Tuning an antibody against the cysteine protease Prp

The surface covered by this antibody combined a helical stretch, several strands and loops bearing acidic side chains. It belonged to Prp, the ribosomal processing cysteine protease from Lactobacillaceae.

Target sequence: MIQATFEHDDANRIVGFKLTGHADSGPYGSDIVCAAVSALSISTVNGLSTVASVTPIVVSKPDEGGFLSLRMPPVDDYIQERISQALLQSFENGLLDVEKQYSDYILIR

Starting antibody Fv: VH: EVQLVESGGGLVQPGGSLRLSCAASGFTSSSYIMHWVRQAPGKGLEWVAYISTSSGSTSYADSVKGRFTISADTSKNTAYLQMNSLRAEDTAVYYCARASPWLPFLPYYWGQGTLVTVSS VL: DIQMTQSPSSLSASVGDRVTITCRASQSISFNLAWYQQKPGKAPKLLIYSAFLLNSGVPSRFSGSRSGTDFTLTISSLQPEDFATYYCQQYLSTPLTFGQGTKVEIK

Residues were numbered sequentially along each chain, not by an antibody convention. All structures and binding outcomes were computational estimates, and none was measured.

For light Phe31Leu, predicted binding to the target was higher. In CDR-L1, phenylalanine had rested against the target's helical Ile42 and Asn46, whereas leucine touched only Asn46. Meanwhile, heavy Ser29 and Tyr109 gained hydrogen bonds to target Glu64, so the smaller side chain may have let the whole antibody settle better. This variant became the current lead.

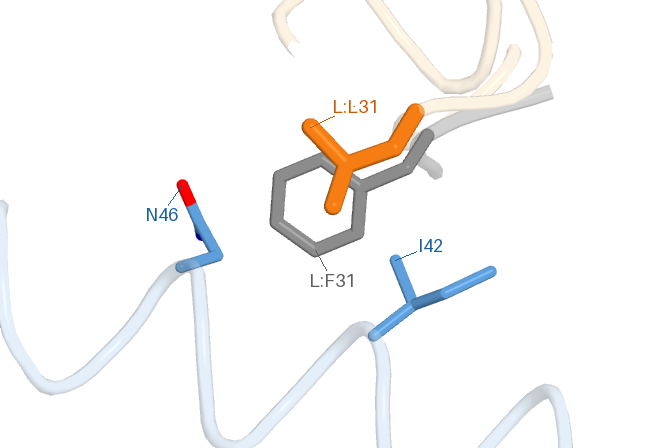
Light Phe31Leu beside target Ile42 and Asn46, with the old side chain gray, the new one orange and target residues blue. The close-ups each come from a single predicted structure, whose polar contacts are dashed; the text follows the consensus of the predictions, so the two can differ.

Heavy Pro101Lys drew a worse prediction and was dropped. The CDR-H3 lysine kept proline's contacts with target Asp63 and Glu64, reached His22 and formed a salt bridge with Asp24. However, heavy Phe27, Thr28 and Ser29 lost interactions with target Glu64. Proline's rigidity was perhaps worth more than the new charge pair.

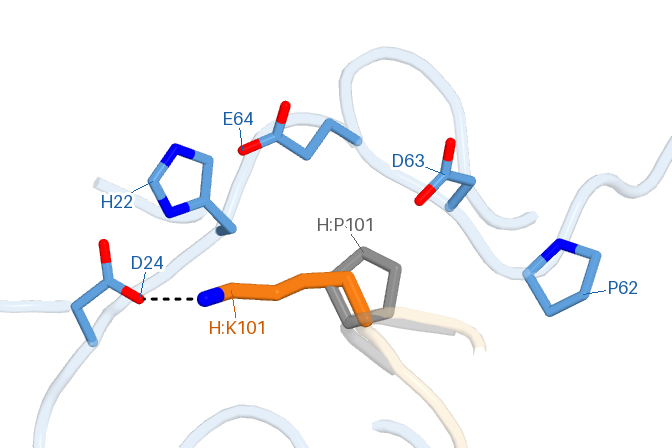
Heavy Pro101Lys with target His22, Asp24, Pro62, Asp63 and Glu64.

Heavy Trp102Phe greatly weakened predicted binding. This CDR-H3 tryptophan had nestled among target residues including Ile2, Val37, Pro62 and Phe67, with hydrogen bonds to the backbone of Asp63 and Gly66. Phenylalanine has a smaller ring and no side-chain donor, which could explain the loss, although the variant could not be placed reliably on the target. Tryptophan stayed.

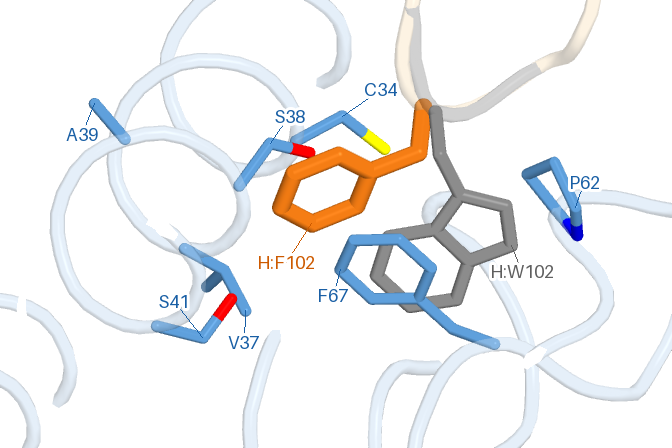
Heavy Trp102Phe laid onto the earlier design's pose, among target residues including Val37, Ser38, Pro62 and Phe67.

For light Leu31Tyr, computed binding was lower. Tyrosine preserved leucine's packing against target Asn46 and added a hydrogen bond to it, so the contacts alone did not explain the decline. Since leucine outperformed both phenylalanine and tyrosine, an aromatic ring seemed a poorer fit beside this helix.

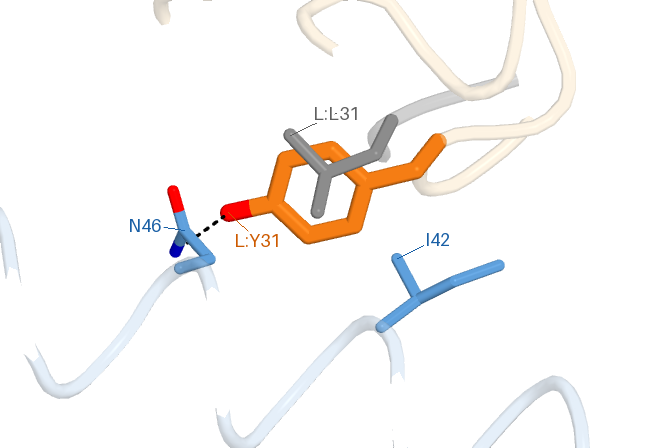
Light Leu31Tyr beside target Ile42 and Asn46.

The prediction for heavy Trp102Phe + light Asn55Gln was worse, and neither replacement was kept. Phenylalanine touched target Ile2, Cys34 and Val37 and retained the backbone hydrogen bond to Ser38, but lacked tryptophan's reach to Phe67 and its bonds to Asp63 and Gly66. In CDR-L2, glutamine leaned on target Pro62, which asparagine had only grazed. It may have softened the loss seen with phenylalanine alone, without making up for it.

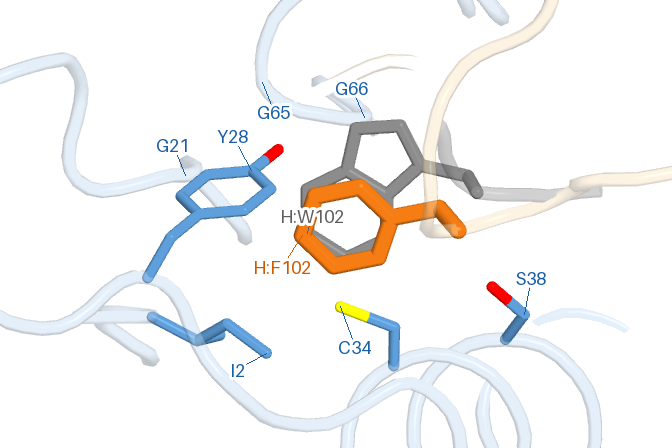
Heavy Trp102Phe among target residues including Ile2, Cys34, Ser38 and Gly66.

Heavy Ser100His sharply weakened modelled binding and was set aside. The CDR-H3 serine had sat against target Pro62 and hydrogen-bonded to its backbone. Histidine yielded no dependable arrangement of the complex, plausibly because its ring was too large for so close an approach.

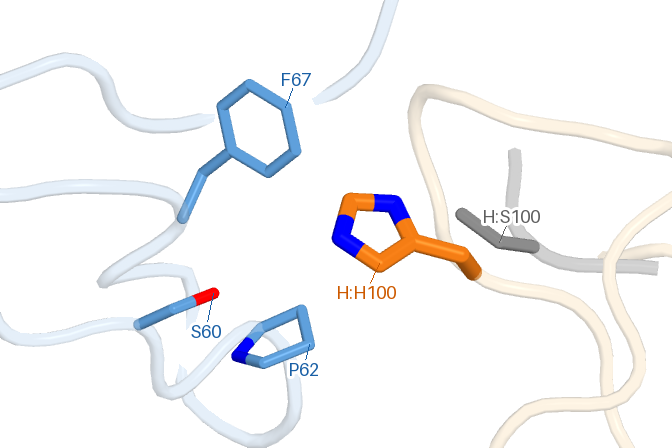
Heavy Ser100His with target Ser60, Pro62 and Phe67.

For heavy Ser52Arg + light Tyr49Phe, predicted binding was higher. The CDR-H2 serine had made no lasting contact, but the long, positive arginine formed a salt bridge with target Asp31. In the light framework, phenylalanine still lay against target Ser60 and Pro62, giving up tyrosine's hydrogen bond to Ser60 and its contact with Phe67. The salt bridge offered an appealing explanation, but this step could not separate the replacements. Both entered the current lead.

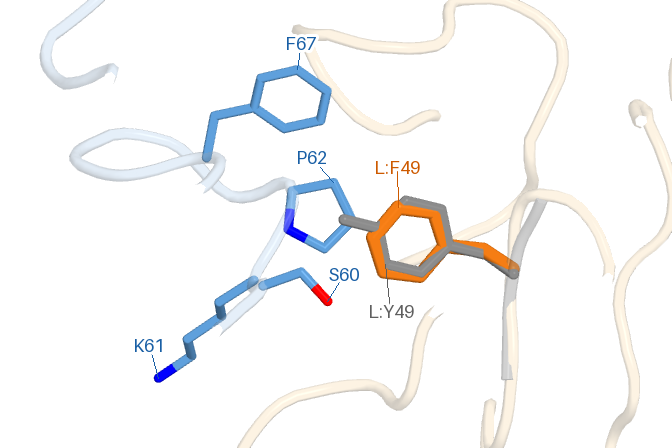
Light Tyr49Phe with target Ser60, Lys61, Pro62 and Phe67.

Light Leu53Val came out far worse in the prediction. The CDR-L2 leucine had only brushed target Ile42, Val45, Val58, Ser60 and Leu68, and valine reached just Ile42 and Val58. Neighbouring light Leu54 also lost its backbone hydrogen bond to target Ser60. A shorter side chain, branched next to the backbone, may have disturbed the loop's seating. Leucine was retained.

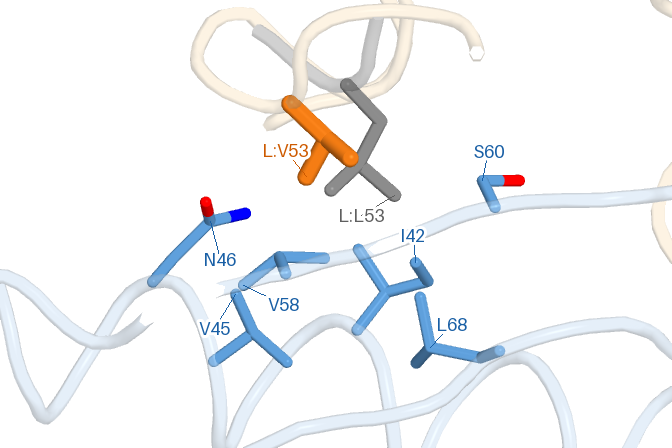
Light Leu53Val among target Ile42, Val45, Asn46, Val58, Ser60 and Leu68.

Light Tyr91His strengthened predicted binding and joined the current lead. Neither residue at this CDR-L3 position touched the target consistently. Yet heavy Ser100 gained a hydrogen bond to the backbone of target Asp63 and contact with Glu64, while heavy Leu103 met target Ile42. The benefit was presumably indirect, with the smaller ring letting CDR-H3 adjust.

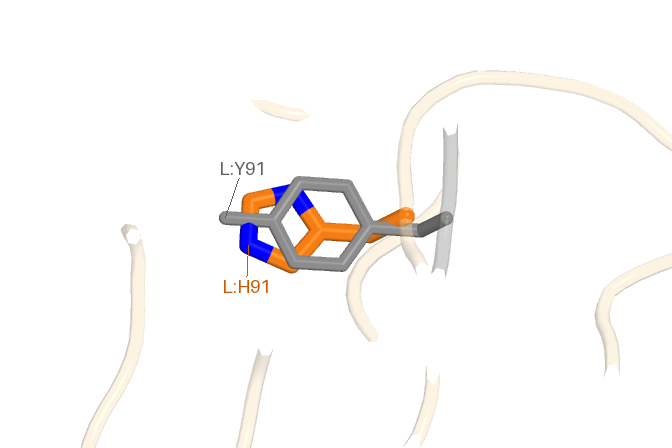
Light Tyr91His, with no target residue close enough to be drawn.

For heavy Tyr108Arg, expected binding was lower, so tyrosine stayed. Its ring in CDR-H3 had lain along target Pro62, Asp63 and Glu64, with a hydrogen bond to Glu64. Arginine touched only Pro62, and the salt bridge from heavy Arg98 to target Glu64 disappeared. A positive charge near an acidic loop was apparently no substitute for a well-placed ring.

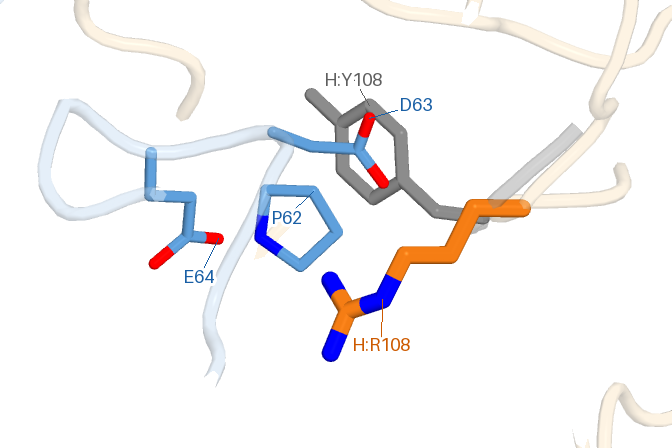
Heavy Tyr108Arg beside target Pro62, Asp63 and Glu64.

The computed verdict on heavy Tyr32Ile was little difference, and the current lead stood. The CDR-H1 tyrosine had only skimmed target Glu64, and isoleucine made no persistent contact. Although heavy Leu103 lost touch with target Phe67, the replaced ring appeared to contribute little.

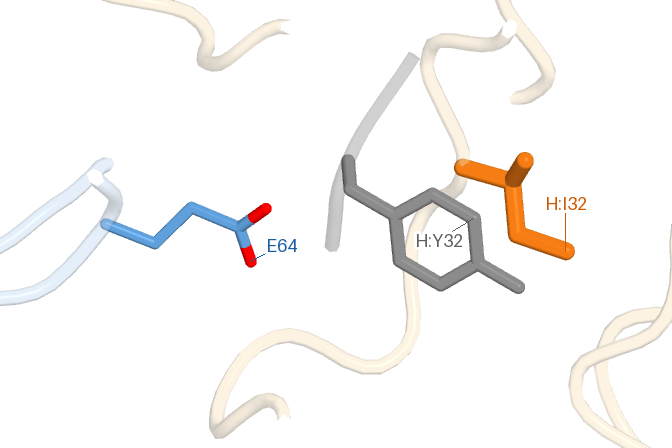
Heavy Tyr32Ile near target Glu64.

Heavy Arg98Lys left predicted binding about unchanged and was not adopted. At the base of CDR-H3, lysine preserved arginine's salt bridge with target Glu64, suggesting that the charge mattered more than the group carrying it. Heavy Ser29, Ser100 and Tyr108 lost some interactions with the same target loop at no evident cost.

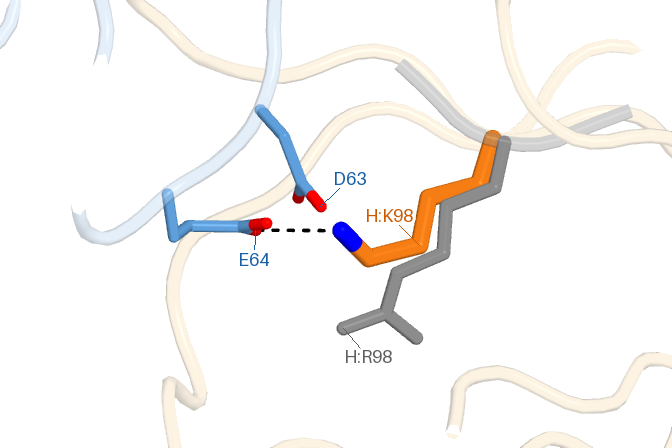
Heavy Arg98Lys with target Asp63 and Glu64.

For heavy Tyr108Lys + light Leu53Gln, modelled binding was much lower, and the pair was discarded. No trustworthy picture of the complex emerged. The step removed the ring lying along target Pro62 to Glu64 and put a polar amide where leucine had faced a largely hydrophobic patch. Either replacement, or both, could have been responsible.

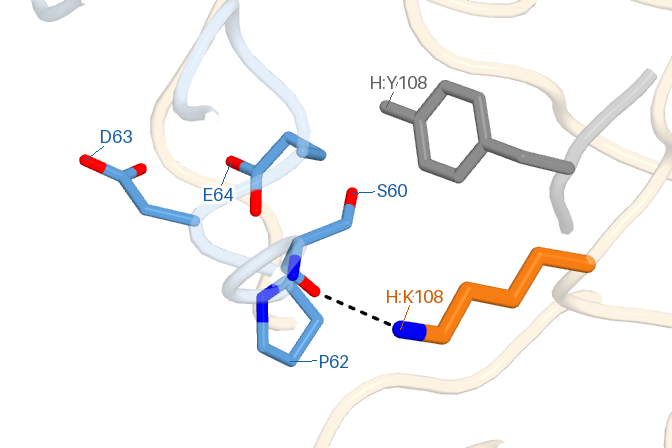
Heavy Tyr108Lys with target Ser60, Pro62, Asp63 and Glu64.

Heavy Trp102Gly received a far worse prediction and was rejected. In the current lead, tryptophan had pressed against target Ile2, Val37 and Phe67. Glycine offered no side chain to fill that space, and the antibody's placement became uncertain. Together with the phenylalanine variants, this pointed to the large indole ring as an anchor.

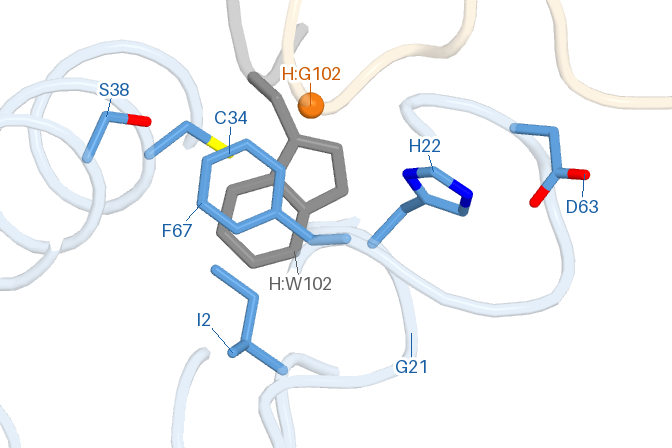
Heavy Trp102Gly among target residues including Ile2, Cys34, Ser38 and Phe67.

Light Leu53Asn severely weakened computed binding and was not kept. Asparagine made glancing contact with target Val45, Asn46, Val58 and Ser60, but lost leucine's reach to Ile42 and Leu68. Adjacent light Phe52 also came away from target Ile42 and Val45. With valine faring badly too, the position seemed to need both leucine's length and its nonpolar character.

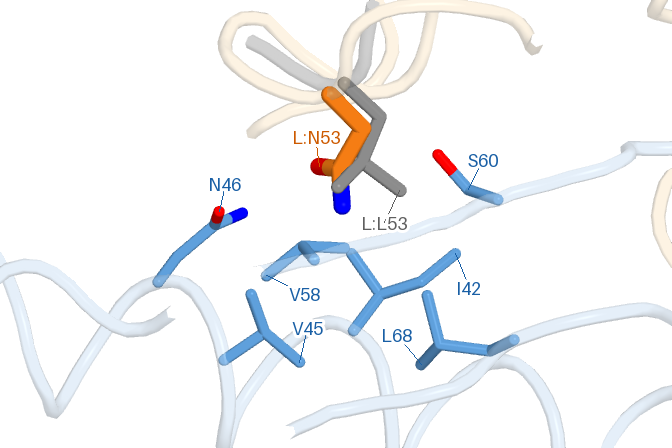
Light Leu53Asn among target Ile42, Val45, Asn46, Val58, Ser60 and Leu68.

The best design overall carried heavy Ser52Arg + light Phe31Leu + light Tyr49Phe + light Tyr91His. It was predicted to bind far better than the starting antibody, with a confidently modelled interface.

Final sequence: VH: EVQLVESGGGLVQPGGSLRLSCAASGFTSSSYIMHWVRQAPGKGLEWVAYIRTSSGSTSYADSVKGRFTISADTSKNTAYLQMNSLRAEDTAVYYCARASPWLPFLPYYWGQGTLVTVSS VL: DIQMTQSPSSLSASVGDRVTITCRASQSISLNLAWYQQKPGKAPKLLIFSAFLLNSGVPSRFSGSRSGTDFTLTISSLQPEDFATYYCQQHLSTPLTFGQGTKVEIK

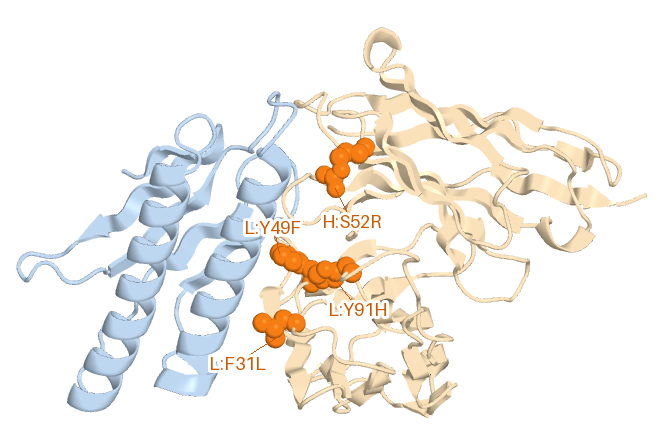
The whole final complex, with the target pale blue, the antibody pale orange and side chains that differ from the start as orange spheres.

Against this target, the predictions favored a CDR-H3 with tryptophan at heavy 102, set against target Ile2, Val37 and Phe67. Around the target's Pro62 to Glu64 loop, they preferred a small serine at heavy 100, proline at heavy 101 and tyrosine at heavy 108, while either arginine or lysine at heavy 98 supplied the salt bridge. They also favored leucine at light 53, in a loop where light Phe52 covered the target helix and light Leu54 and Ser56 made backbone hydrogen bonds to target Ser60.

Predicted gains came from leucine at light 31, histidine at light 91, and the pairing of arginine at heavy 52, facing target Asp31, with phenylalanine at light 49. The predictions argued against shrinking heavy Trp102, putting a bulky ring at heavy 100 or light 31, shortening light Leu53 or making it polar, and trading well-fitted CDR-H3 residues for positive charges merely because the nearby target surface was acidic.